# Editing a nanobody against acetoin utilization protein AcuA

The starting design is a 112-residue nanobody that sits against a helix and nearby loops of acetoin utilization protein AcuA from Eubacteriales. All structures and outcomes described here are computed predictions, and none is a laboratory measurement.

Target sequence, possibly a single domain: MSTACCAVESLKTSLGEILIEGPLEAAKLEELSMNNKLTVFRPPAKQKEALAAIARLPEGMVYIARYGREIAGYVTFHYPDGFSRWSRHPAVLELGGIEISPDWRQRGIGVALLREAFSNPVMENHIIVTVEFCWHWDLKSSGLDLFMYQKMLARLFGSVGLSRRDTDDPDIVEHPANVLMVRVGANVSCEDNMKFDNMLFEDSGYKI

Starting nanobody: EVQLVESGGGLVQAGGSLRLSCVASGISISNNAMAWYRQPPGNERDWVATILNSNTRYADSVKGRFTVSRDNAKNTLYLQMNSLEPEDTATYYCWDFYRDIWGQGTLVTVSS

Folding the sequences together gives this model.
Amino acid sequence: MSTACCAVESLKTSLGEILIEGPLEAAKLEELSMNNKLTVFRPPAKQKEALAAIARLPEGMVYIARYGREIAGYVTFHYPDGFSRWSRHPAVLELGGIEISPDWRQRGIGVALLREAFSNPVMENHIIVTVEFCWHWDLKSSGLDLFMYQKMLARLFGSVGLSRRDTDDPDIVEHPANVLMVRVGANVSCEDNMKFDNMLFEDSGYKI
Amino acid sequence: EVQLVESGGGLVQAGGSLRLSCVASGISISNNAMAWYRQPPGNERDWVATILNSNTRYADSVKGRFTVSRDNAKNTLYLQMNSLEPEDTATYYCWDFYRDIWGQGTLVTVSS
């Protein structure tokens, strides 16, 4: 059976046609090249390996934007790290990262990636979280200061229903620009949502 | 500190079996994504198997012959390798997905 339960979407740009697709199997990702400016998290070859590793995870998902056989951008989903507070919730799935090559930015590709990923019915079964750490942000290339970059991310993720939630998570409170954003899927029970809400604050004296 | 230490490699005849172990320290392997990779002589590392919770995935070349499992009480990841072929000769590595940490590897040699 094909593991591709998704539609391939096309986005026409002044630079050519971008195909949005996913979730991809690792073997398909390995057949593609990475745009050489996809460097936010790792060098491109290493980041392609990381995408393949995510695709090999149970419940791991990778969506891509590609021009021909070249990946121009991606978004990833996976179960949170076992040391993360959020891994203690069975319905949580982490949006691990999103990156668009500088060669392709400001053409709606980020929104298209998110829209395609969140059109997958499986997303309705999850509480999607993303933890945005400001040290990952490409401020130099974007021309944005820290606060403006945070607002840009909030608008981007807001386009698919994520919103900021306050928390005392130590990694998030480490810097005032760090932010937790959350989307509760339509199929998540009231009980599971309440359990998640109760995880947002463990008091200032919590133990590791 | 986090460490992964593989063991159980050695020389085995084709058709034989081996069980590799990877003992983790400094982290719990429970609820963690762990994987086995192998590096054949003169080649790049190839993915073998991944385990997350009770779910597993395998490379096509090893499906049906290799089984990944873990013992949470011993904080140990296992790779049971059956029906070994000379092409399985490699240094086998244990890998922690979230920490991007590798063990030192254990050599498996399958003689024809």
């Amino acid at each position: 059976m094909s593991t591709a339960c998704c539609a391939v979407e096309s986005l026409k740009t002044s630079l050519g046609e971008i195909l949005i697709e996913g979730p991809l199997e690792a073997a398909k990702l390995e057949e593609l090249s990475m745009n050489n400016k996809l460097t936010v998290f790792r060098p491109p070859a290493k980041q392609k390996e990381a995408l393949a590793a995510i695709a090999r995870l149970p419940e791991g998902m990778v969506y891509i934007a590609r021009y021909g056989r070249e990946i121009a951008g991606y978004v990833t989903f996976h179960y949170p790290d076992g040391f993360s507070r959020w891994s203690r919730h069975p319905a949580v799935l982490e949006l691990g990262g999103i990156e668009i090559s500088p060669d392709w930015r400001q053409r709606g590709i980020g929104v298209a990636l998110l829209r395609e990923a969140f059109s997958n019915p499986v997303m309705e079964n999850h509480i999607i979280v993303t933890v945005e750490f400001c040290w990952h942000w490409d401020l130099k290339s974007s021309g944005l200061d820290l606060f403006m970059y945070q607002k840009m991310l909030a608008r981007l993720f807001g386009s698919v229903g994520l919103s900021r939630r306050d928390t005392d998570d130590p990694d998030i409170v480490e810097h005032p620009a760090n932010v937790l954003m959350v989307r509760v899927g339509a199929n998540v029970s009231c009980e599971d949502n309440m359990k998640f809400d109760n995880m947002l604050f463990e008091d200032s004296g919590y133990k590791i | 500190e986090v460490q992964l230490v593989e063991s159980g490699g050695g020389l085995v005849q084709a058709g034989g079996s081996l069980r590799l172990s990877c003992v983790a320290s400094g982290i719990s392997i429970s609820n963690n994504a762990m994987a086995w990779y192998r590096q054949p002589p003169g080649n790049e590392r190839d993915w073998v198997a991944t385990i997350l919770n009770s779910n597993t995935r395998y490379a096509d070349s090893v499906k049906g012959r290799f089984t990944v499992s873990r013992d949470n009480a011993k904080n140990t990841l296992y790779l049971q390798m059956n029906s070994l072929e000379p092409e399985d000769t490699a240094t086998y590595y244990c890998w922690d997905f979230y920490r991007d940490i590798w063990g030192q590897g254990t050599l498996v040699t399958v003689s024809s």

Residues are numbered sequentially along each chain, without an antibody numbering scheme. The binder's framework Trp47 rests on target Arg56, while CDR2 lies along target Ala55 to Pro58 and reaches Glu25 and Tyr79. In CDR3, Trp95 and Phe97 cover a hydrophobic patch formed by target Ala53, Ile54 and Leu57, and Tyr98 and Arg99 meet the target loop from Tyr79 to Phe83.

Each mutant is made from the current lead, the best design so far, and compared with it. The starting design is the first lead.

## Mutant 1: Arg99Asn

Binder Arg99, in CDR3, forms a salt bridge with target Asp81 and lies against Phe83. Can a short, neutral amide take its place?

Result: Predicted affinity falls, and the edit is dropped. The mutant cannot be placed reliably on the target. Asparagine lacks both the charge and the reach of arginine, which may explain the loss.

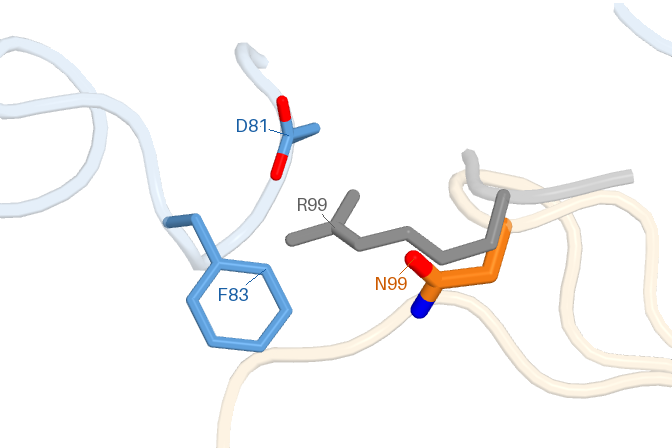
Arg99Asn beside target Asp81 and Phe83, with the old side chain gray, the new one orange and target residues blue. Only one of the repeated predictions is pictured each time, with dashes for its possible hydrogen bonds; some don't hold up in repeat predictions, and the text doesn't count them.

## Mutant 2: Tyr98Glu

In CDR3, Tyr98 lies across target Tyr79, Pro80 and Asp81, hydrogen bonding to the backbone of the first two. What does an acid do here?

Result: The edit is predicted to be damaging, so Tyr98 stays. The binding geometry becomes uncertain. Glutamate probably suffers from losing the ring's flat surface and from bringing negative charge near Asp81.

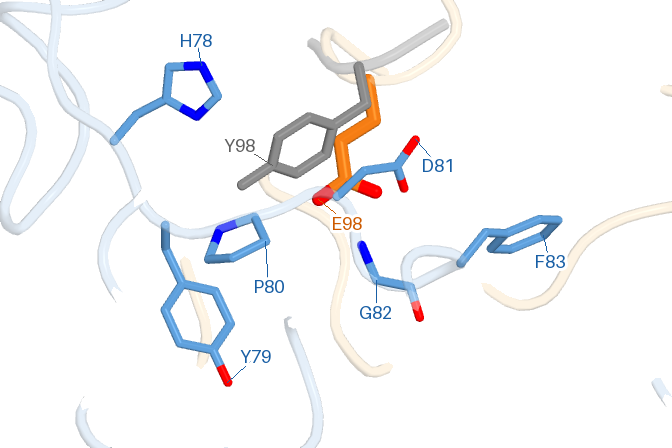
Tyr98Glu laid onto the earlier design's pose, with target His78 to Phe83.

## Mutant 3: Ser28Tyr and Arg57His

Binder Ser28, in CDR1, has no consistent partner. Arg57, in CDR2, forms a salt bridge with target Glu25, hydrogen bonds to the Ala55 backbone and leans on Arg56. How do two new rings fare?

Result: Predicted binding is reduced, and neither edit is kept. No dependable pose emerges. Histidine may be unable to replace the arginine's contacts, but the effects of the two edits cannot be separated.

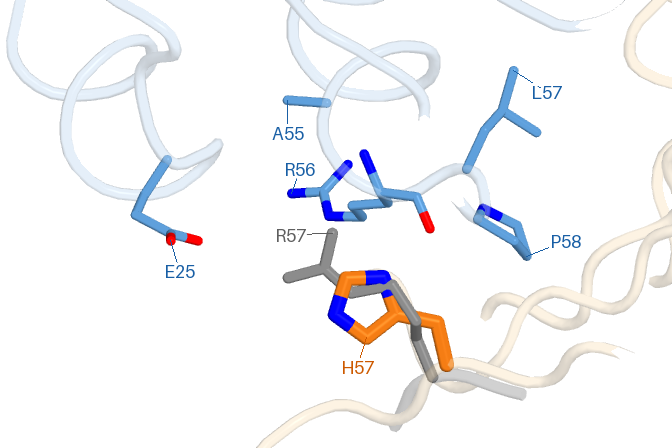
Arg57His with target Glu25 and Ala55 to Pro58.

## Mutant 4: Tyr98Arg

Binder Tyr98 covers target Tyr79 and Pro80 as well as the acidic Asp81. Would a positive side chain suit this spot?

Result: Predicted affinity falls, leaving the lead as it is. The mutant's placement is unresolved. Since both charges fare poorly, the site seems to value the ring more than a possible ion pair.

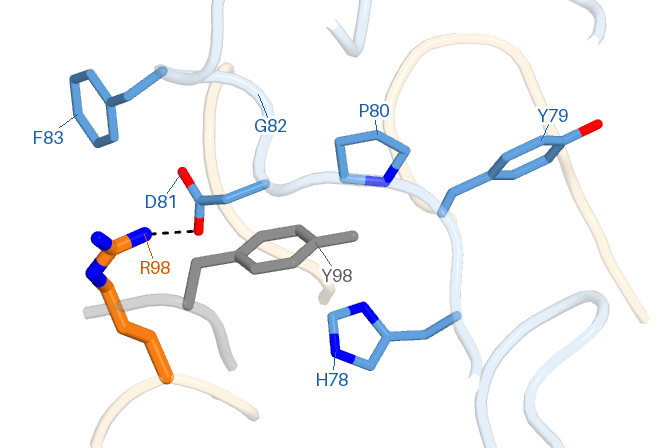
Tyr98Arg with target His78 to Phe83.

## Mutant 5: Arg99His

Binder Arg99 touches both the charge of target Asp81 and the ring of Phe83. Can histidine, a polar ring, serve these partners?

Result: This edit is predicted to be damaging and is discarded. The model gives no trustworthy arrangement. Histidine is shorter and mostly uncharged at neutral pH, so it probably cannot maintain the salt bridge.

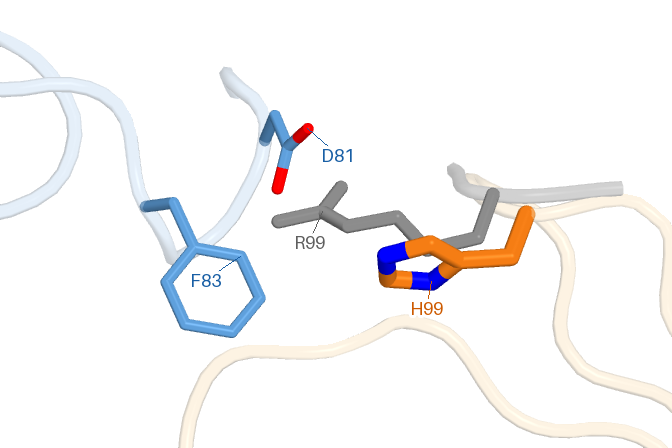
Arg99His with target Asp81 and Phe83.

## Mutant 6: Asn53Tyr and Arg57Glu

In CDR2, Asn53 only grazes target Tyr79, while Arg57 pairs with Glu25 and contacts Ala55 and Arg56. What follows from a ring at one position and a charge reversal at the other?

Result: Predicted binding is reduced, and the pair is set aside. How the mutant sits is unclear. Repulsion between binder Glu57 and target Glu25 is plausible, although the tyrosine could also contribute.

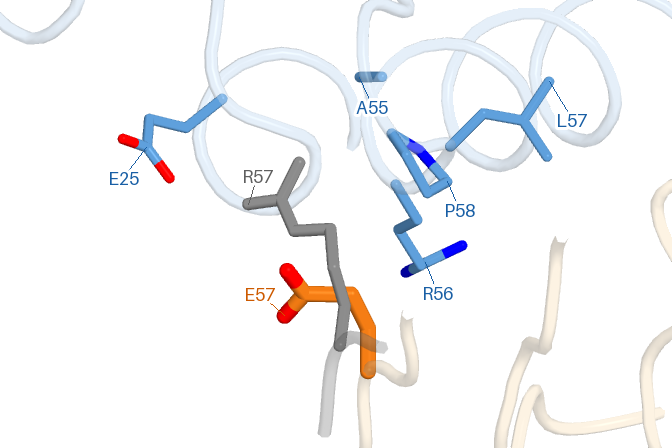
Arg57Glu with target Glu25 and Ala55 to Pro58.

## Mutant 7: Arg57Tyr

Here Arg57, the binder's link to target Glu25, Ala55 and Arg56, changes alone. Does a large aromatic side chain fit?

Result: Predicted affinity falls, so the starting design remains the current lead. The complex is not modelled with confidence. Tyrosine gives up the salt bridge, and its rigid ring may offer nothing suitable in exchange.

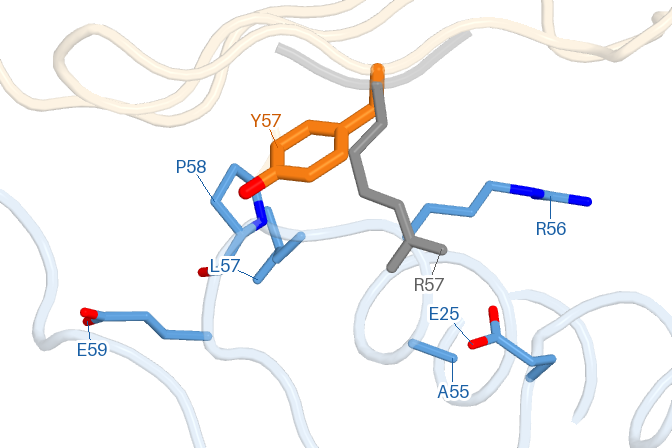
Arg57Tyr laid onto the earlier design's pose, with target Glu25 and Ala55 to Glu59.

## Mutant 8: Leu52Ile

Binder Leu52, in CDR2, rests against target Pro58 and Tyr79. Does moving the branch in its side chain matter?

Result: The swap is predicted to be damaging and is not retained. It yields no reliable binding mode. Isoleucine is just as hydrophobic, so shape is the likely cause: branching next to the backbone may crowd the loop.

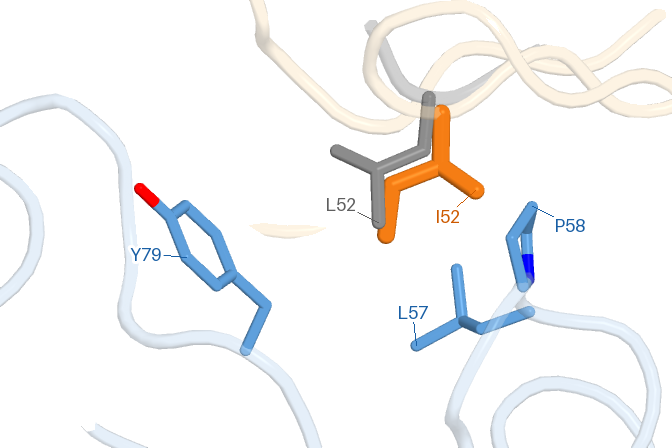
Leu52Ile laid onto the earlier design's pose, with target Leu57, Pro58 and Tyr79.

## Mutant 9: Leu52Ser

The same leucine, touching target Pro58 and Tyr79, now becomes small and polar. How does the interface respond?

Result: Predicted affinity rises sharply, and this mutant becomes the current lead. Ser52 keeps the Pro58 contact and hydrogen bonds to target Glu59. Binder Asn53 now settles against Tyr79, and framework Tyr37 hydrogen bonds to target Arg56. Serine probably relieves crowding while supplying a hydroxyl for the nearby acid.

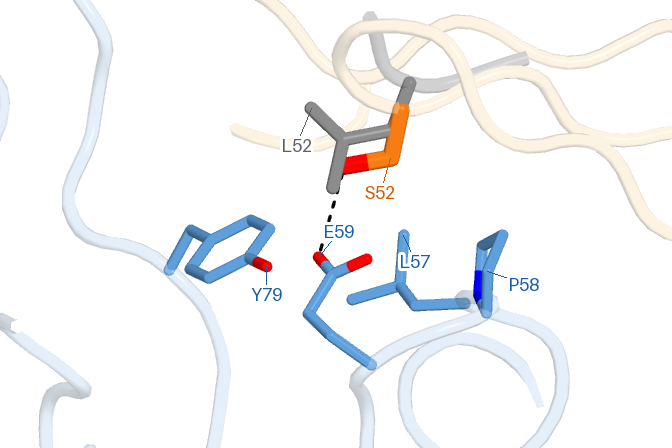
Leu52Ser with target Leu57, Pro58, Glu59 and Tyr79.

## Mutant 10: Tyr98Lys

In the current lead, Tyr98 touches target Pro80 and Asp81 and hydrogen bonds to the Tyr79 and Pro80 backbone. What does a flexible amine do instead?

Result: Predicted binding is greatly reduced, and Tyr98 is retained. Lys98 forms a salt bridge with Asp81 but leaves Tyr79 and Pro80, and binder Arg99 loses both Asp81 and Phe83. The lysine appears to take over its neighbor's partner while giving up the ring's packing.

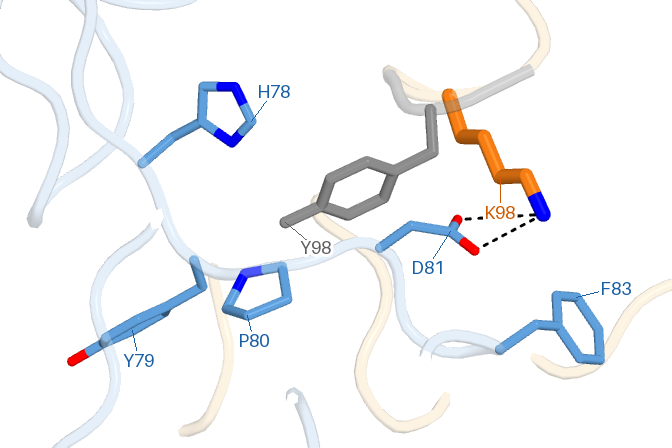
Tyr98Lys with target His78 to Asp81 and Phe83.

## Mutant 11: Asn53Lys

Binder Asn53 now lies against target Tyr79. Is a longer, positive side chain suitable?

Result: The edit is predicted to be advantageous and joins Ser52 in the current lead. Lys53 touches the same Tyr79. Its longer carbon chain may cover the ring better, though the contacts alone do not explain the gain.

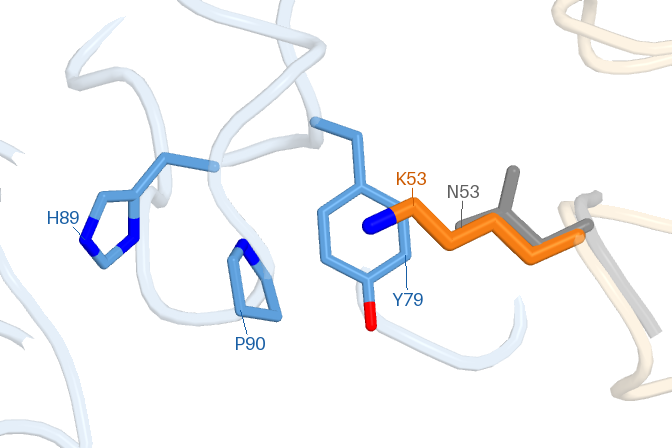
Asn53Lys with target Tyr79, His89 and Pro90.

## Mutant 12: Ser28Gly

Binder Ser28 just brushes target Phe83. What happens without its side chain?

Result: Predicted binding is essentially unchanged, and the lead keeps serine. Gly28 remains as marginal a contact, while binder Asn32 picks up a hydrogen bond to the target Gly82 backbone. The serine side chain seems to contribute little.

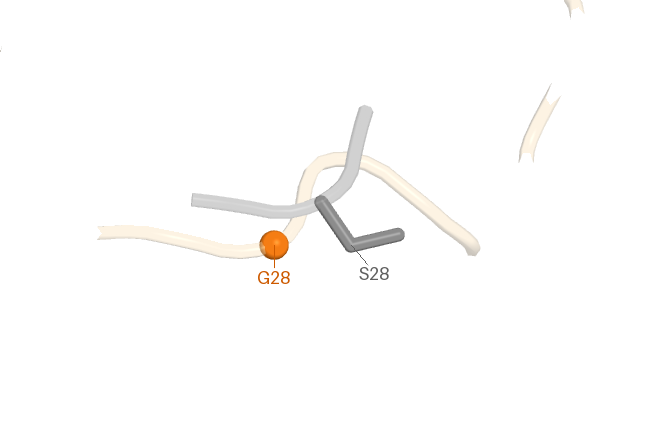
Ser28Gly, with no target residue near enough to be drawn.

## Mutant 13: Ala33Leu and Arg99Tyr

Ala33, in CDR1, scarcely reaches target Leu57, while binder Arg99 holds Asp81 and Phe83. How do leucine and tyrosine fare together?

Result: The pair is predicted to be tolerated, without a gain, and is not carried forward. The nanobody shifts. Leu33 meets target Ile54 and Leu57, but Tyr99 finds no lasting partner. Binder Asn32 bonds to the Gly82 backbone and binder Tyr37 to Glu49, while binder Ser52 leaves Pro58 and binder Arg57 loses its bonds to Glu25 and Ala55. The new contacts may roughly offset the lost ones.

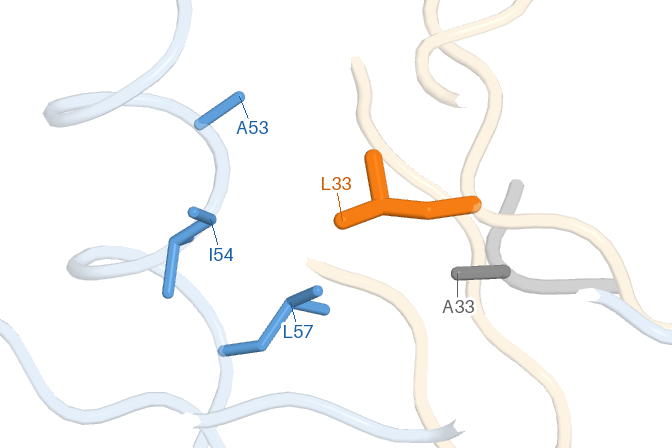
Ala33Leu with target Ala53, Ile54 and Leu57.

## Mutant 14: Arg57Asn and Tyr98Phe

Binder Arg57 bonds to target Glu25 and the Ala55 backbone and runs along Arg56 to Pro58. Binder Tyr98 touches Pro80 and Asp81 and bonds to the Tyr79 and Pro80 backbone. What happens when the arginine shrinks and the tyrosine loses its hydroxyl?

Result: Predicted binding is improved, and both edits enter the current lead. Asn57 hydrogen bonds to the target Arg56 backbone and touches Pro58, while Phe98 lies against His78, Pro80 and Asp81. A compact amide may fit where rings and an acid did not, and phenylalanine preserves aromatic packing. Neither edit can be credited alone, but the Glu25 salt bridge and the tyrosine's hydrogen bonds appear dispensable in this combination.

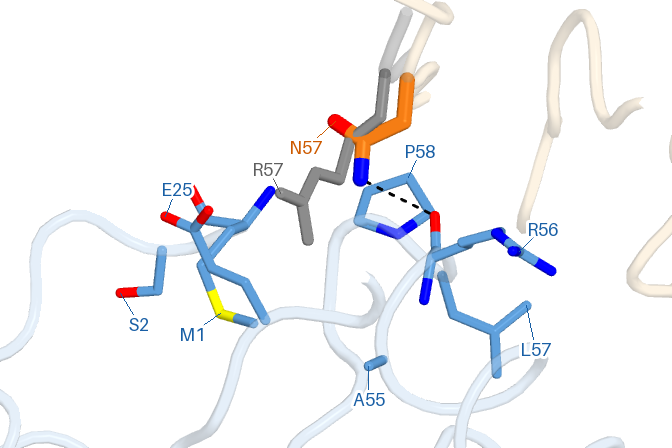
Arg57Asn with target Glu25 and Ala55 to Pro58, plus Met1 and Ser2.

## Mutant 15: Thr56Asn

Thr56, in CDR2, makes only glancing contact with target Pro58. Does another small polar residue make a difference?

Result: Predicted affinity holds about level, so threonine stays. Asn56 is equally distant from Pro58, suggesting that neither side chain does much at the interface.

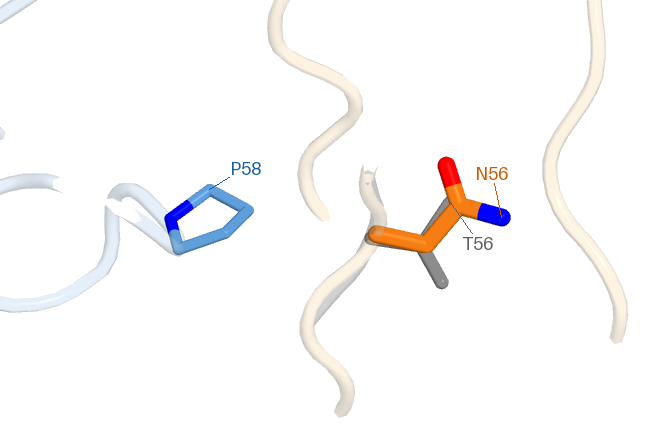
Thr56Asn with target Pro58.

## Mutant 16: Asn32Tyr and Phe98His

In the current lead, CDR1 Asn32 hydrogen bonds to the target Gly82 backbone, and binder Phe98 covers His78, Pro80 and Asp81. What do two polar rings bring?

Result: Predicted affinity falls, and both edits are dropped. Tyr32 spreads over target Asp81 to Phe83, bonding to the Phe83 backbone. His98 bonds to the Tyr79 backbone and touches Asp81, but loses His78 and Pro80. That lost packing may outweigh the new bonds, though either edit could be responsible.

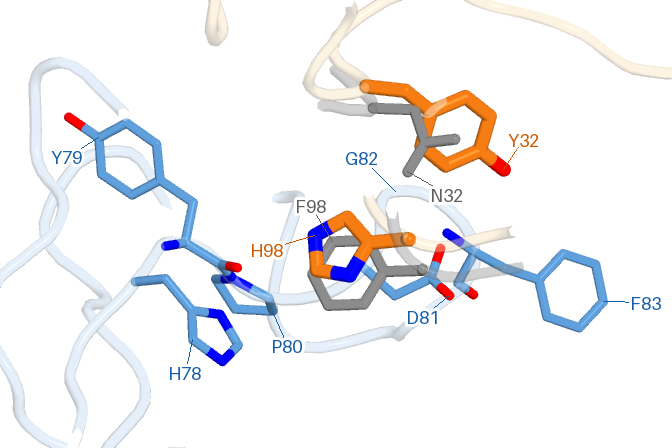
Phe98His and Asn32Tyr with target His78 to Phe83.

## Mutant 17: Lys53Ala and Thr56Trp

Binder Lys53 lies on target Tyr79 and, in the current lead, hydrogen bonds to the Ser87 backbone. Binder Thr56 skims Pro58. What comes of trimming one and enlarging the other?

Result: The pair is predicted to be severely damaging and is discarded. Ala53 still touches Tyr79 but cannot reach Ser87, and Trp56 gains no real hold on Pro58. Losing lysine is a plausible cause, consistent with its earlier benefit, but the bulky tryptophan may share the blame.

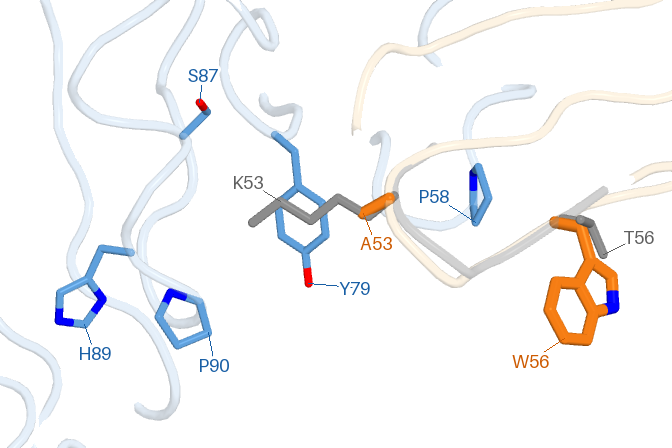
Lys53Ala and Thr56Trp with target Pro58, Tyr79, Ser87, His89 and Pro90.

## Mutant 18: Asn31Glu and Asn32Tyr

In CDR1, Asn31 lightly touches target Gly82, and Asn32 hydrogen bonds to that residue's backbone. How do an acid and a ring compare?

Result: Predicted binding is reduced, and the lead stands. Glu31 has no stable partner, and Tyr32 contacts Gly82 and Phe83 without the hydrogen bond. Both mutants carrying Tyr32 fare worse, which hints that asparagine suits the position, although tyrosine is never tested alone.

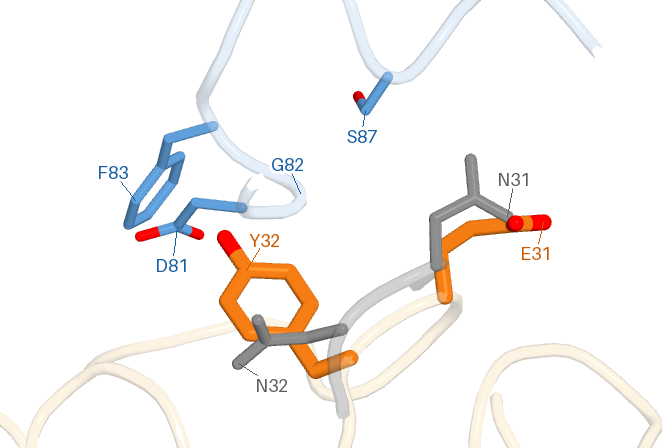
Asn32Tyr and Asn31Glu with target Asp81 to Phe83 and Ser87.

## The final design

The best design is mutant 14, which carries Leu52Ser, Asn53Lys, Arg57Asn and Tyr98Phe. Its predicted binding is greatly improved over the start, and its interface is modelled with confidence.

Final nanobody: EVQLVESGGGLVQAGGSLRLSCVASGISISNNAMAWYRQPPGNERDWVATISKSNTNYADSVKGRFTVSRDNAKNTLYLQMNSLEPEDTATYYCWDFFRDIWGQGTLVTVSS

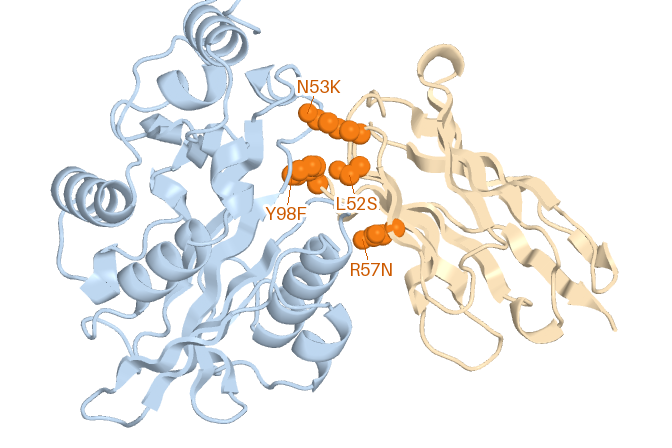
The whole final complex, with the target pale blue, the binder pale orange and side chains that differ from the start as orange spheres.

## What this target wants from a binder

Around the target's helix, the final model places binder Trp47 on Arg56, Thr50 on Leu57, and Trp95 and Phe97 over the Ala53, Ile54 and Leu57 patch. These positions are never edited, so their importance is inferred from contacts alone.

In CDR2, the predictions favor small polar residues near target Pro58: serine at 52 to bond with Glu59 and, alongside Phe98, asparagine at 57 to bond with the Arg56 backbone. They favor a long lysine at 53, reaching Tyr79 and Ser87.

Along the target loop from His78 to Phe83, they favor a phenyl ring at binder position 98 and arginine at 99, paired with Asp81. Binder Asn32 bonds to Gly82, and Ile27 rests on Phe83.

The predictions disfavor bulky aliphatic residues at 52, charges at 98, asparagine or histidine at 99, and tyrosine at 57. Histidine or glutamate at 57, histidine at 98, tyrosine at 32 and the Ala53 and Trp56 pair are also suspect, though seen only in double edits. Small swaps at 28 and 56 make little predicted difference.